# Reading a Nanobody Interface, One Mutant at a Time

What does a binder do with an arginine that sits in a loop, exposed and positively charged? On this target, that residue is the most distinctive feature of the site, and acidic side chains are its natural partners. Around it lie small alanines, a few greasy side chains and a glutamate of opposite charge.

The target is a Cys/Met metabolism pyridoxal-phosphate-dependent enzyme from Cereibacter changlensis, possibly only one domain of it. The binder is a nanobody. Every structure and outcome here is computed by a prediction model; none has been tested in the laboratory.

Target sequence: MRYRLAFALILAAAPALADPPDDAEPIGPAEALDCVAARYRGEALRLRDDEDGLVQEVRWLTPAGNVLQIELTGPGCRFIEVKGVGQAEARILPGKTP

Starting nanobody: QVQLQESGGGLVQPGGSLRLSCTASESSSSIHSYGWYRQISGKERELVARIGVNPPRTDYSDSVKGRFTITRDNTKNTVYLQMNSLKRGDTAVYYCNAKLLRGYTLEDIWGQGTQVTVSS

A model of the two together, with the target as the first chain:
């Protein structure tokens, strides 16, 4: 009569997607592609909206043939996540023109 | 619907210059960018240069940077590739590309290609 077992529900954390900033605003598909092109050399392969248009996902082919997966939001060019080999190879350095 | 027509290819000596032109059959607000690609015999098609419509940001492959220049004339629906200091390794069929963005769908439109031959 002396022990109450509190059943703690341990919720396994799902693999976290990168969260947009709290002040994120929708970014249009054309603006999102322009943002990526300003930061990485290459060309777009695919564009898809996420979070009801709040986030844009871009698959990007680098000059060396690598594929980046890029998530960004607005306002401006706010990159949430960039995955893949070739980020350094394709990166346009600040103040440098490709 | 949108069709691309290349012109300006031909035979040129090493060190020479050519200017390629690509004209879109109509103006379209869906065109997001233009590009020039090439296919060297026995190889896959590769990017040469690209230009955004607005803003007109350019990008070049390392093999042509400093020698080739992509430009666009909004009033003529035409993109150009100025090719200077041509090398035998530049011999290829050159293709114009337009990337159309309709909603979230990207579509590639290709020209028929124009032959550039660099030879003595």
């Amino acid at each position: 009569m002396r022990y109450r077992l509190a059943f703690a529900l341990i919720l396994a954390a799902a693999p976290a997607l990168a969260d947009p900033p709290d002040d994120a605003e929708p970014i249009g598909p054309a603006e999102a592609l322009d943002c990526v092109a300003a930061r990485y050399r290459g060309e777009a392969l695919r564009l898809r909206d996420d979070e009801d248009g709040l986030v844009q996902e871009v698959r990007w082919l680098t000059p060396a043939g690598n594929v980046l997966q890029i998530e960004l939001t607005g306002p401006g060019c706010r990159f949430i996540e960039v995955k893949g080999v070739g980020q350094a190879e394709a990166r346009i350095l600040p103040g440098k023109t490709p | 619907q949108v069709q691309l027509q290349e012109s300006g290819g031909g035979l040129v000596q090493p060190g020479g210059s050519l200017r390629l032109s690509c004209t879109a059959s109509e103006s379209s607000s869906s065109i997001h960018s233009y590009g020039w690609y090439r296919q060297i015999s026995g190889k896959e098609r590769e990017l040469v240069a690209r230009i955004g419509v607005n803003p007109p940001r350019t990008d070049y492959s390392d093999s042509v940077k400093g020698r080739f220049t992509i430009t666009r004339d909004n009033t003529k629906n035409t993109v150009y590739l100025q090719m200077n200091s041509l090398k035998r390794g530049d011999t290829a069929v050159y293709y114009c590309n337009a990337k159309l963005l309709r909603g979230y769908t990207l579509e590639d439109i290709w020209g028929q290609g124009t032959q550039v031959t660099v030879s003595s």

Numbers run sequentially along each chain. In the starting model, the binder's Asp59 and Asp62 form salt bridges with the target's Arg41, while binder Lys99 pairs with target Glu43. Binder Leu101, Tyr104 and Leu106, all in CDR3, cover the greasier ground. This design is the first incumbent, the one each mutant must beat.

## 1. Thr58 and Leu106

Q: What happens when CDR2 takes Thr58 to Gly and CDR3 takes Leu106 to Tyr?

A: This mutant is expected to reduce affinity greatly, so the incumbent stays. Binder Thr58 has only a faint contact with target Pro98, but Leu106 rests against target Ala44 and Arg46. The model finds no reliable placement for the mutant, so its new contacts cannot be read. Perhaps the larger, more polar tyrosine suits Leu106's place poorly, though the two replacements are not separated.

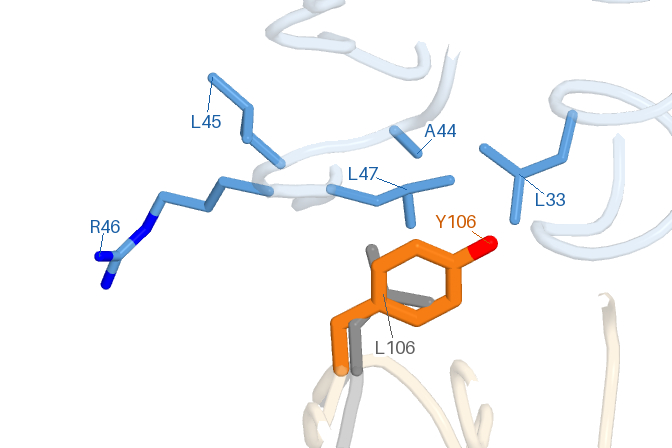
Leu106 to Tyr, with the old side chain gray, the new one orange and target residues Leu33, Ala44, Leu45, Arg46 and Leu47 blue. Here and below, any dashes link polar atoms that lie close in one sampled model; the text counts only contacts that most of the models share.

## 2. His32, Arg57 and Tyr104

Q: How does the nanobody fare with His32 to Arg in CDR1, Arg57 to Tyr in CDR2 and Tyr104 to Ser in CDR3?

A: It is less likely to bind, by the model, and the incumbent is kept. Arg32 does gain a salt bridge with target Asp34 and a hydrogen bond to the backbone of Ala30. But Tyr57 leaves target Ala37 and Ala38 for Pro98, and Ser104 keeps only weak contact with Pro29 and Leu47, where Tyr104 also covered Asp49 and Gln56. Binder Lys99 loses its salt bridge with Glu43 too. Serine is probably too small to fill tyrosine's place.

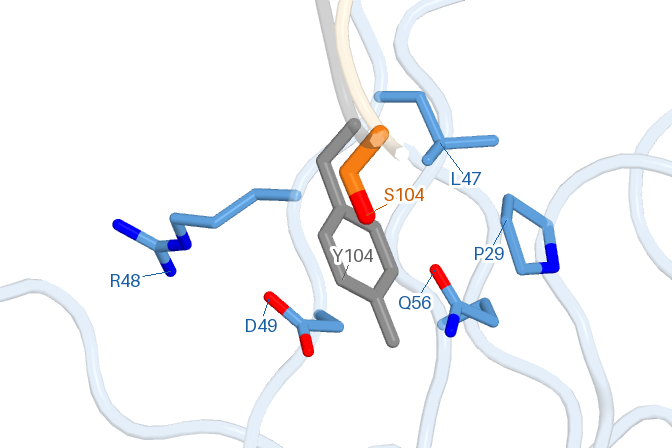
Tyr104 to Ser, with target residues Pro29, Leu47, Arg48, Asp49 and Gln56.

## 3. Pro55, Tyr104 and Leu106

Q: What do Pro55 to Gly, Tyr104 to Phe and Leu106 to Thr do together?

A: The mutant comes out far behind in the prediction, and the incumbent survives. Before the change, binder Pro55 touches target Asp34, Tyr104 spans Pro29, Leu47, Asp49 and Gln56, and Leu106 covers Ala44 and Arg46. Afterwards the pose is too uncertain to interpret. Threonine is smaller and more polar than leucine, which may cost greasy contact, but three replacements share the blame.

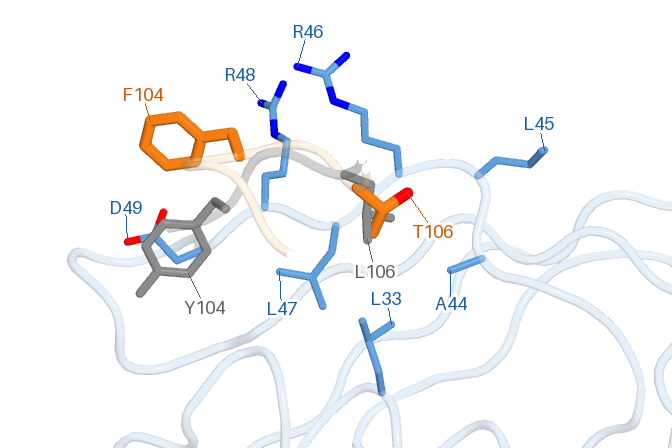
Tyr104 to Phe and Leu106 to Thr, with target residues Leu33, Ala44, Leu45, Arg46, Leu47, Arg48 and Asp49.

## 4. Asn54, Arg57 and Lys99

Q: Next come Asn54 to Ser and Arg57 to Trp in CDR2, with Lys99 to Gly in CDR3. Which way does the prediction move?

A: Strongly downward: the trio is predicted to be very harmful, and the incumbent is unchanged. Binder Asn54 has little to lose, just a marginal contact with target Asp34. Arg57 lies along Ala37 and Ala38, and Lys99 holds Glu43 by a salt bridge and the backbone of Ala44 by a hydrogen bond. Glycine has no charge to offer Glu43, a likely part of the loss, although the mutant's own binding mode is unresolved.

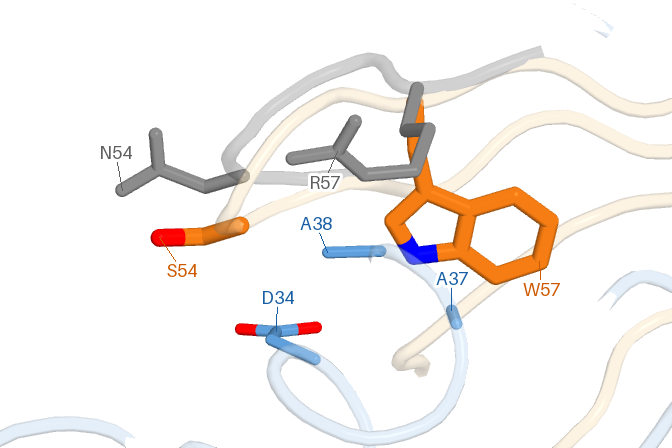
Arg57 to Trp and Asn54 to Ser, laid onto the earlier design's pose, with target residues Asp34, Ala37 and Ala38.

## 5. Gly103 and Leu106

Q: Can CDR3 accommodate Gly103 to Asn and Leu106 to Phe?

A: By the model, this mutant is much less likely to bind, and the incumbent remains. Binder Gly103 only grazes target Pro29, whereas Leu106 sits on Ala44 and Arg46. No trustworthy arrangement emerges for the new pair. Phenylalanine is greasy like leucine but bulkier, so size may be the difficulty; the contacts cannot confirm it.

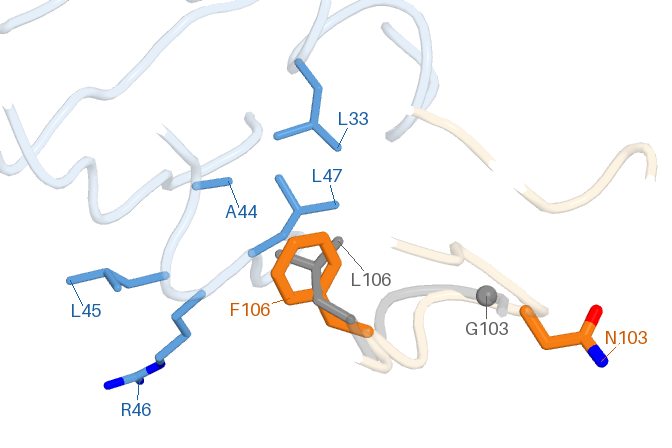
Leu106 to Phe and Gly103 to Asn, with target residues Leu33, Ala44, Leu45, Arg46 and Leu47.

## 6. Lys99 and Leu101

Q: What if two CDR3 residues become aromatic, Lys99 to Trp and Leu101 to Tyr?

A: Affinity is expected to be greatly reduced, leaving the incumbent in place. Binder Lys99 gives up a salt bridge with target Glu43, and Leu101 gives up its place against Pro29, Ala30 and Leu33. What replaces those contacts is unclear, since the model commits to no pose. Tryptophan carries no positive charge for Glu43, which plausibly contributes.

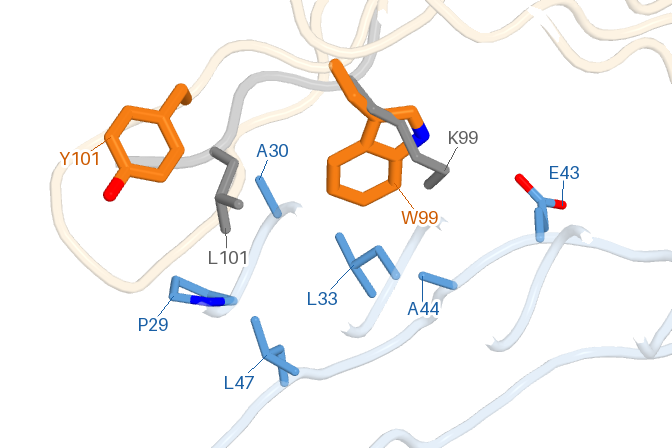
Leu101 to Tyr and Lys99 to Trp, laid onto the earlier design's pose, with target residues Pro29, Ala30, Leu33, Glu43, Ala44 and Leu47.

## 7. Asp59 and Tyr104

Q: Suppose Asp59 becomes Glu in CDR2 and Tyr104 becomes Asn in CDR3. Is the pair helpful or harmful?

A: It is predicted to be helpful, and this mutant becomes the incumbent. Glu59 still touches target Arg41 and bonds to the backbone of Gly42, but the salt bridge with Arg41 disappears. Asn104 keeps to Pro29, Leu47 and Asp49, adds Arg48, and trades packing against Gln56 for a hydrogen bond to it. Binder Leu106 loses Arg46. Asparagine's polarity may suit Gln56, but the gain belongs to the pair.

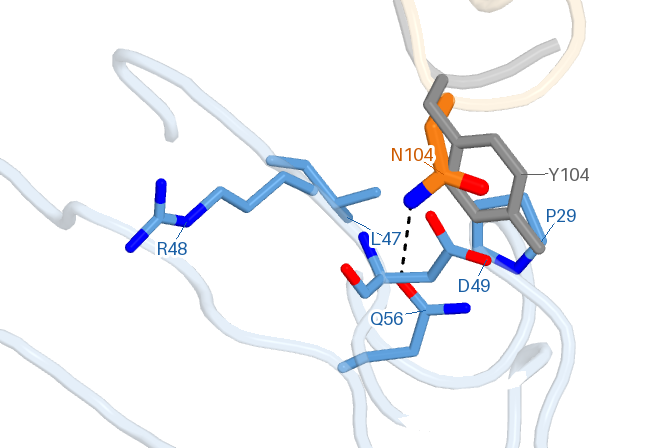
Tyr104 to Asn, with target residues Pro29, Leu47, Arg48, Asp49 and Gln56.

## 8. His32 and Asn104

Q: With Glu59 and Asn104 now carried forward, what follows from His32 to Arg and Asn104 to Gly?

A: The mutant comes out far behind the incumbent in the prediction, and is dropped. Arg32 makes a salt bridge with target Asp34 but loses histidine's contacts with Ala30 and Leu33. Gly104 retains only traces of contact with Pro29 and Leu47, and the hydrogen bond to Gln56 is gone. Binder Arg57 also slides off Ala37 and Ala38 toward Pro98. Having no side chain, glycine probably cannot replace what asparagine does.

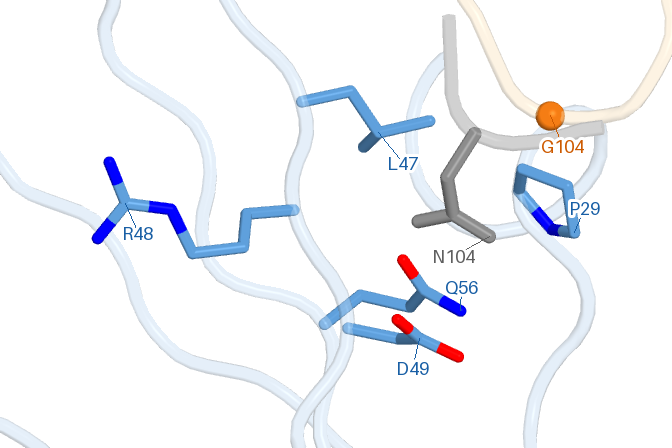
Asn104 to Gly, with target residues Pro29, Leu47, Arg48, Asp49 and Gln56.

## 9. Arg57, Leu101 and Leu106

Q: How does the model judge Arg57 to Glu, Leu101 to Arg and Leu106 to Tyr?

A: As strongly harmful; the incumbent holds. In it, binder Arg57 covers target Ala37 and Ala38, Leu101 nestles against Pro29, Ala30 and Leu33, and Leu106 meets Ala44 and Leu45. The mutant yields no dependable pose. A charged arginine at 101 is likely a poor match for that mostly greasy patch, though its share of the loss is unknown.

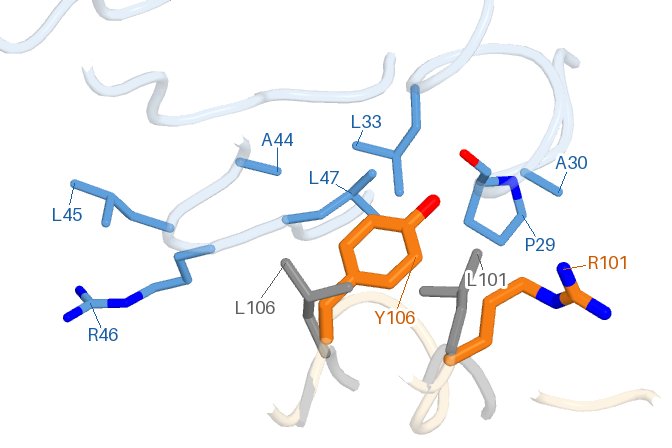
Leu106 to Tyr and Leu101 to Arg, laid onto the earlier design's pose, with target residues Pro29, Ala30, Leu33, Ala44, Leu45, Arg46 and Leu47.

## 10. His32 and Arg57

Q: And if His32 becomes Val while Arg57 becomes Asp?

A: A large drop in affinity is expected, and the incumbent is retained. Binder His32 hydrogen-bonds target Asp34 and lies against Ala30 and Leu33; Arg57 covers Ala37 and Ala38. The new contacts are not readable. Valine's side chain cannot hydrogen-bond to Asp34, one probable cost among others.

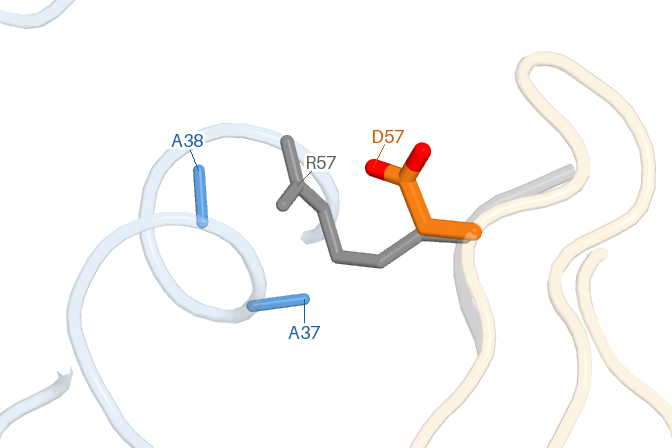
Arg57 to Asp, laid onto the earlier design's pose, with target residues Ala37 and Ala38.

## 11. Asn54, Pro55 and Asn104

Q: What comes of Asn54 to His, Pro55 to Tyr and Asn104 to Tyr, which restores the starting residue at 104?

A: This mutant is less likely to bind, by the model, so the incumbent stands. Yet the contacts look healthy. His54 and Tyr55 still meet target Asp34, Tyr104 reaches everything Asn104 did and also packs against Gln56, and binder His32 gains a hydrogen bond to the backbone of Ala30. The one visible loss is Arg57's contact with Ala37, so the contacts do not really explain the result.

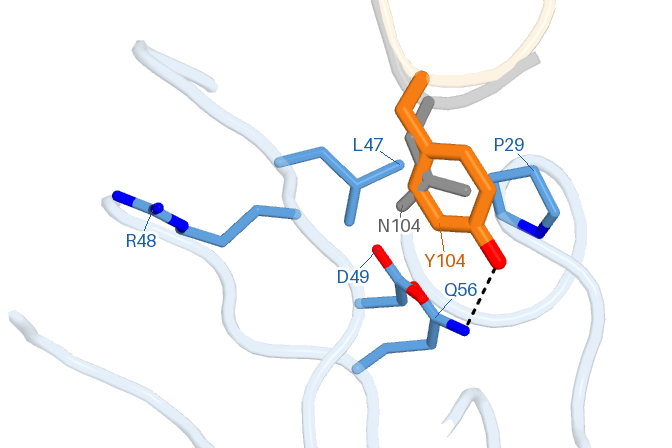
Asn104 to Tyr, with target residues Pro29, Leu47, Arg48, Asp49 and Gln56.

## 12. Lys99 and Gly103

Q: Does swapping one positive residue for another, Lys99 to Arg, work alongside Gly103 to Lys?

A: The pair is predicted to be harmful, and the incumbent stays. Arg99 keeps the hydrogen bond to the backbone of target Ala44 but loses both packing and salt bridge with Glu43. Lys103 makes the same slight contact with Pro29 as glycine, while binder Leu106 picks up Arg46. Arginine's larger size may fit less well here, since its charge alone does not preserve the Glu43 pairing.

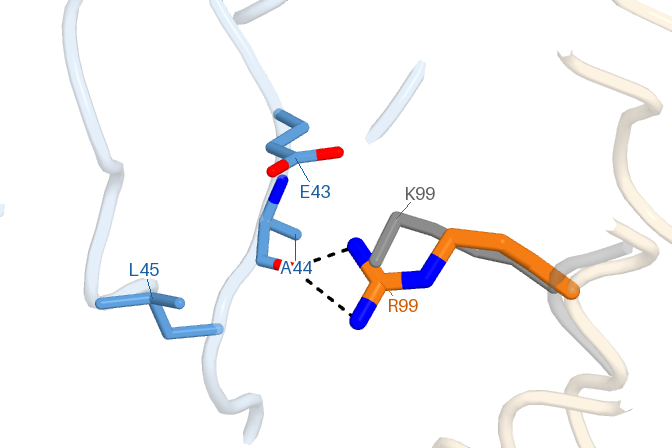
Lys99 to Arg, with target residues Glu43, Ala44 and Leu45.

## 13. Arg57 and Gly103

Q: Where do Arg57 to Phe and Gly103 to Gln leave the design?

A: Far behind the incumbent in the prediction, which therefore continues unchanged. Binder Arg57 starts out against target Ala37 and Ala38, and Gly103 contributes a mere brush with Pro29. The model offers no firm pose for the mutant. Phenylalanine may be too bulky beside the small alanines, but this remains a guess.

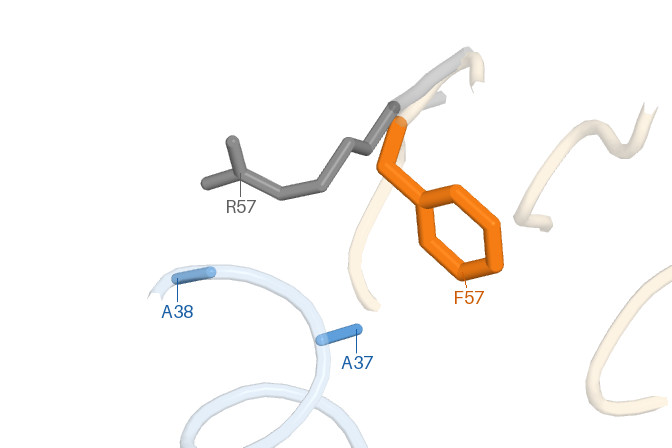
Arg57 to Phe, laid onto the earlier design's pose, with target residues Ala37 and Ala38.

## 14. Pro55, Arg57 and Glu59

Q: What do three CDR2 replacements do: Pro55 to Ile, Arg57 to Leu and Glu59 back to Asp?

A: They are expected to enhance affinity greatly, and the mutant becomes the incumbent. Ile55 still touches target Asp34, and Leu57 still covers Ala37 and Ala38. Asp59 recovers the salt bridge with Arg41 while keeping the hydrogen bond to the backbone of Gly42. Binder His32 gains a bond to the backbone of Ala30, and Tyr60's backbone bonds to Arg41. Leucine's greasy side chain plausibly suits the alanines, but no single replacement can claim the gain.

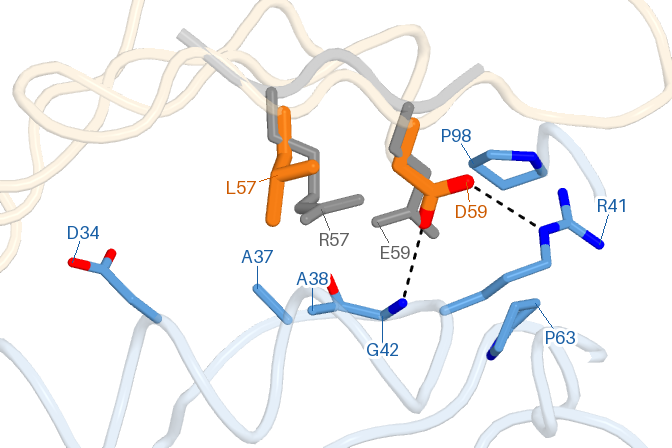
Glu59 to Asp and Arg57 to Leu, with target residues Asp34, Ala37, Ala38, Arg41, Gly42, Pro63 and Pro98.

## 15. Gly52, Lys99 and Leu106

Q: With Ile55, Leu57, Asp59 and Asn104 in place, what do Gly52 to Leu, Lys99 to Gly and Leu106 to Val bring?

A: The mutant is much less likely to bind, by the model, and the incumbent is kept. Leu52 adds only slight contact with target Asp34 and Ala37. Gly99 touches nothing steadily, and Val106 has a weak hold on Ala44 and Leu47. Binder Arg50 now pairs with Glu43, but Asp59 loses its bond to Gly42. Valine is smaller than leucine, which probably explains its thinner contact.

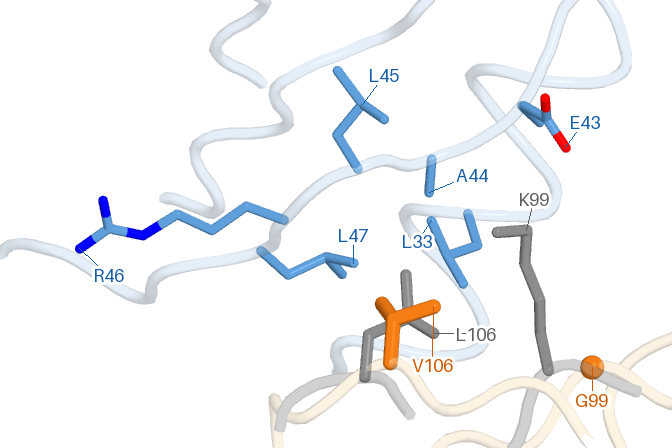
Leu106 to Val and Lys99 to Gly, with target residues Leu33, Glu43, Ala44, Leu45, Arg46 and Leu47.

## 16. Lys99 and Leu101

Q: What if both CDR3 positions turn acidic, Lys99 to Asp and Leu101 to Asp?

A: The change is predicted to be severely harmful, and the incumbent persists. Binder Lys99 had a salt bridge with target Glu43, and Leu101 had Pro29, Ala30 and Leu33. No pose is reliable enough to show what follows. Asp99 would bring negative charge where the target is already negative, so repulsion is a reasonable inference.

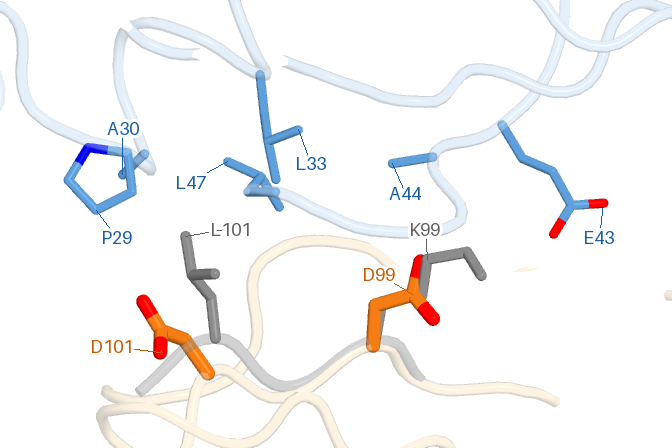
Leu101 to Asp and Lys99 to Asp, laid onto the earlier design's pose, with target residues Pro29, Ala30, Leu33, Glu43, Ala44 and Leu47.

## 17. His32 and Thr58

Q: Finally, how do His32 to Trp and Thr58 to Arg compare?

A: They come out behind in the prediction, and the incumbent is not displaced. Trp32 keeps its hydrogen bond to target Asp34 and contact with Leu33, and adds Ala37, but gives up Ala30. Arg58 makes the same slight contact with Pro98 as threonine. Meanwhile binder Leu57 loses both Ala37 and Ala38, and Asp59 loses its bond to Gly42. Tryptophan's bulk may crowd Leu57 away from the alanines.

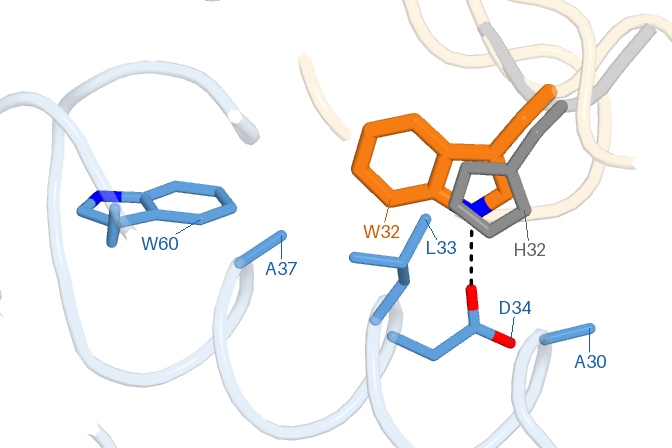
His32 to Trp, with target residues Ala30, Leu33, Asp34, Ala37 and Trp60.

## The design that stands

The best design is the mutant from the fourteenth question. It differs from the start by Pro55 to Ile, Arg57 to Leu and Tyr104 to Asn, and its predicted affinity is far better.

Final nanobody: QVQLQESGGGLVQPGGSLRLSCTASESSSSIHSYGWYRQISGKERELVARIGVNIPLTDYSDSVKGRFTITRDNTKNTVYLQMNSLKRGDTAVYYCNAKLLRGNTLEDIWGQGTQVTVSS

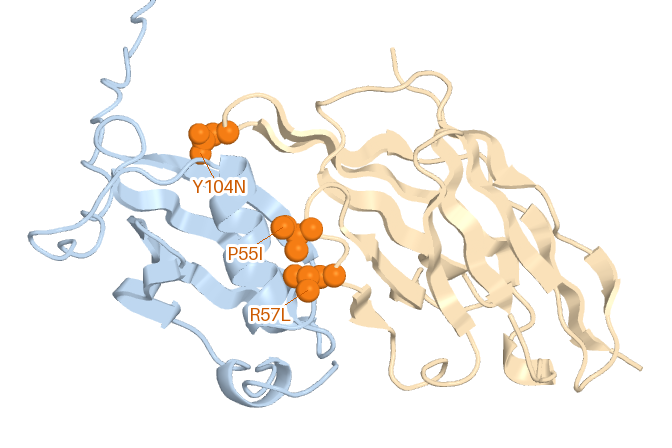
The whole final complex, target pale blue and binder pale orange, with side chains that differ from the start as orange spheres.

## What this target wants from a binder

For target Arg41, the predictions favor acids. Binder Asp59 and Asp62 both pair with it in the final model. Glu59 appears in one improved mutant but without the salt bridge, so aspartate looks the better choice, not a proven one; Asp62 is never varied.

For target Glu43, they favor lysine at binder position 99. Glycine, tryptophan, aspartate and even arginine all appear in mutants that fall behind, always with other replacements. Losing the positive charge is best avoided, and keeping it is not enough by itself.

The greasy patches favor leucine at 101, against Pro29, Ala30 and Leu33, and at 106, against Ala44 and Leu45. Polar, charged or aromatic replacements at 101, and larger or smaller ones at 106, occur only in mutants that lose heavily.

Beside Ala37 and Ala38, position 57 does best with leucine; acids and bulky aromatics there accompany losses. Position 104 favors asparagine, which reaches Gln56, over serine, glycine or phenylalanine, while tyrosine's case is less clear. At 32, histidine outlasts arginine, valine and tryptophan. Ile55 belongs to the best design, but its own contribution is not isolated. Since replacements always arrive together, these preferences are sound starting points for testing, not settled rules.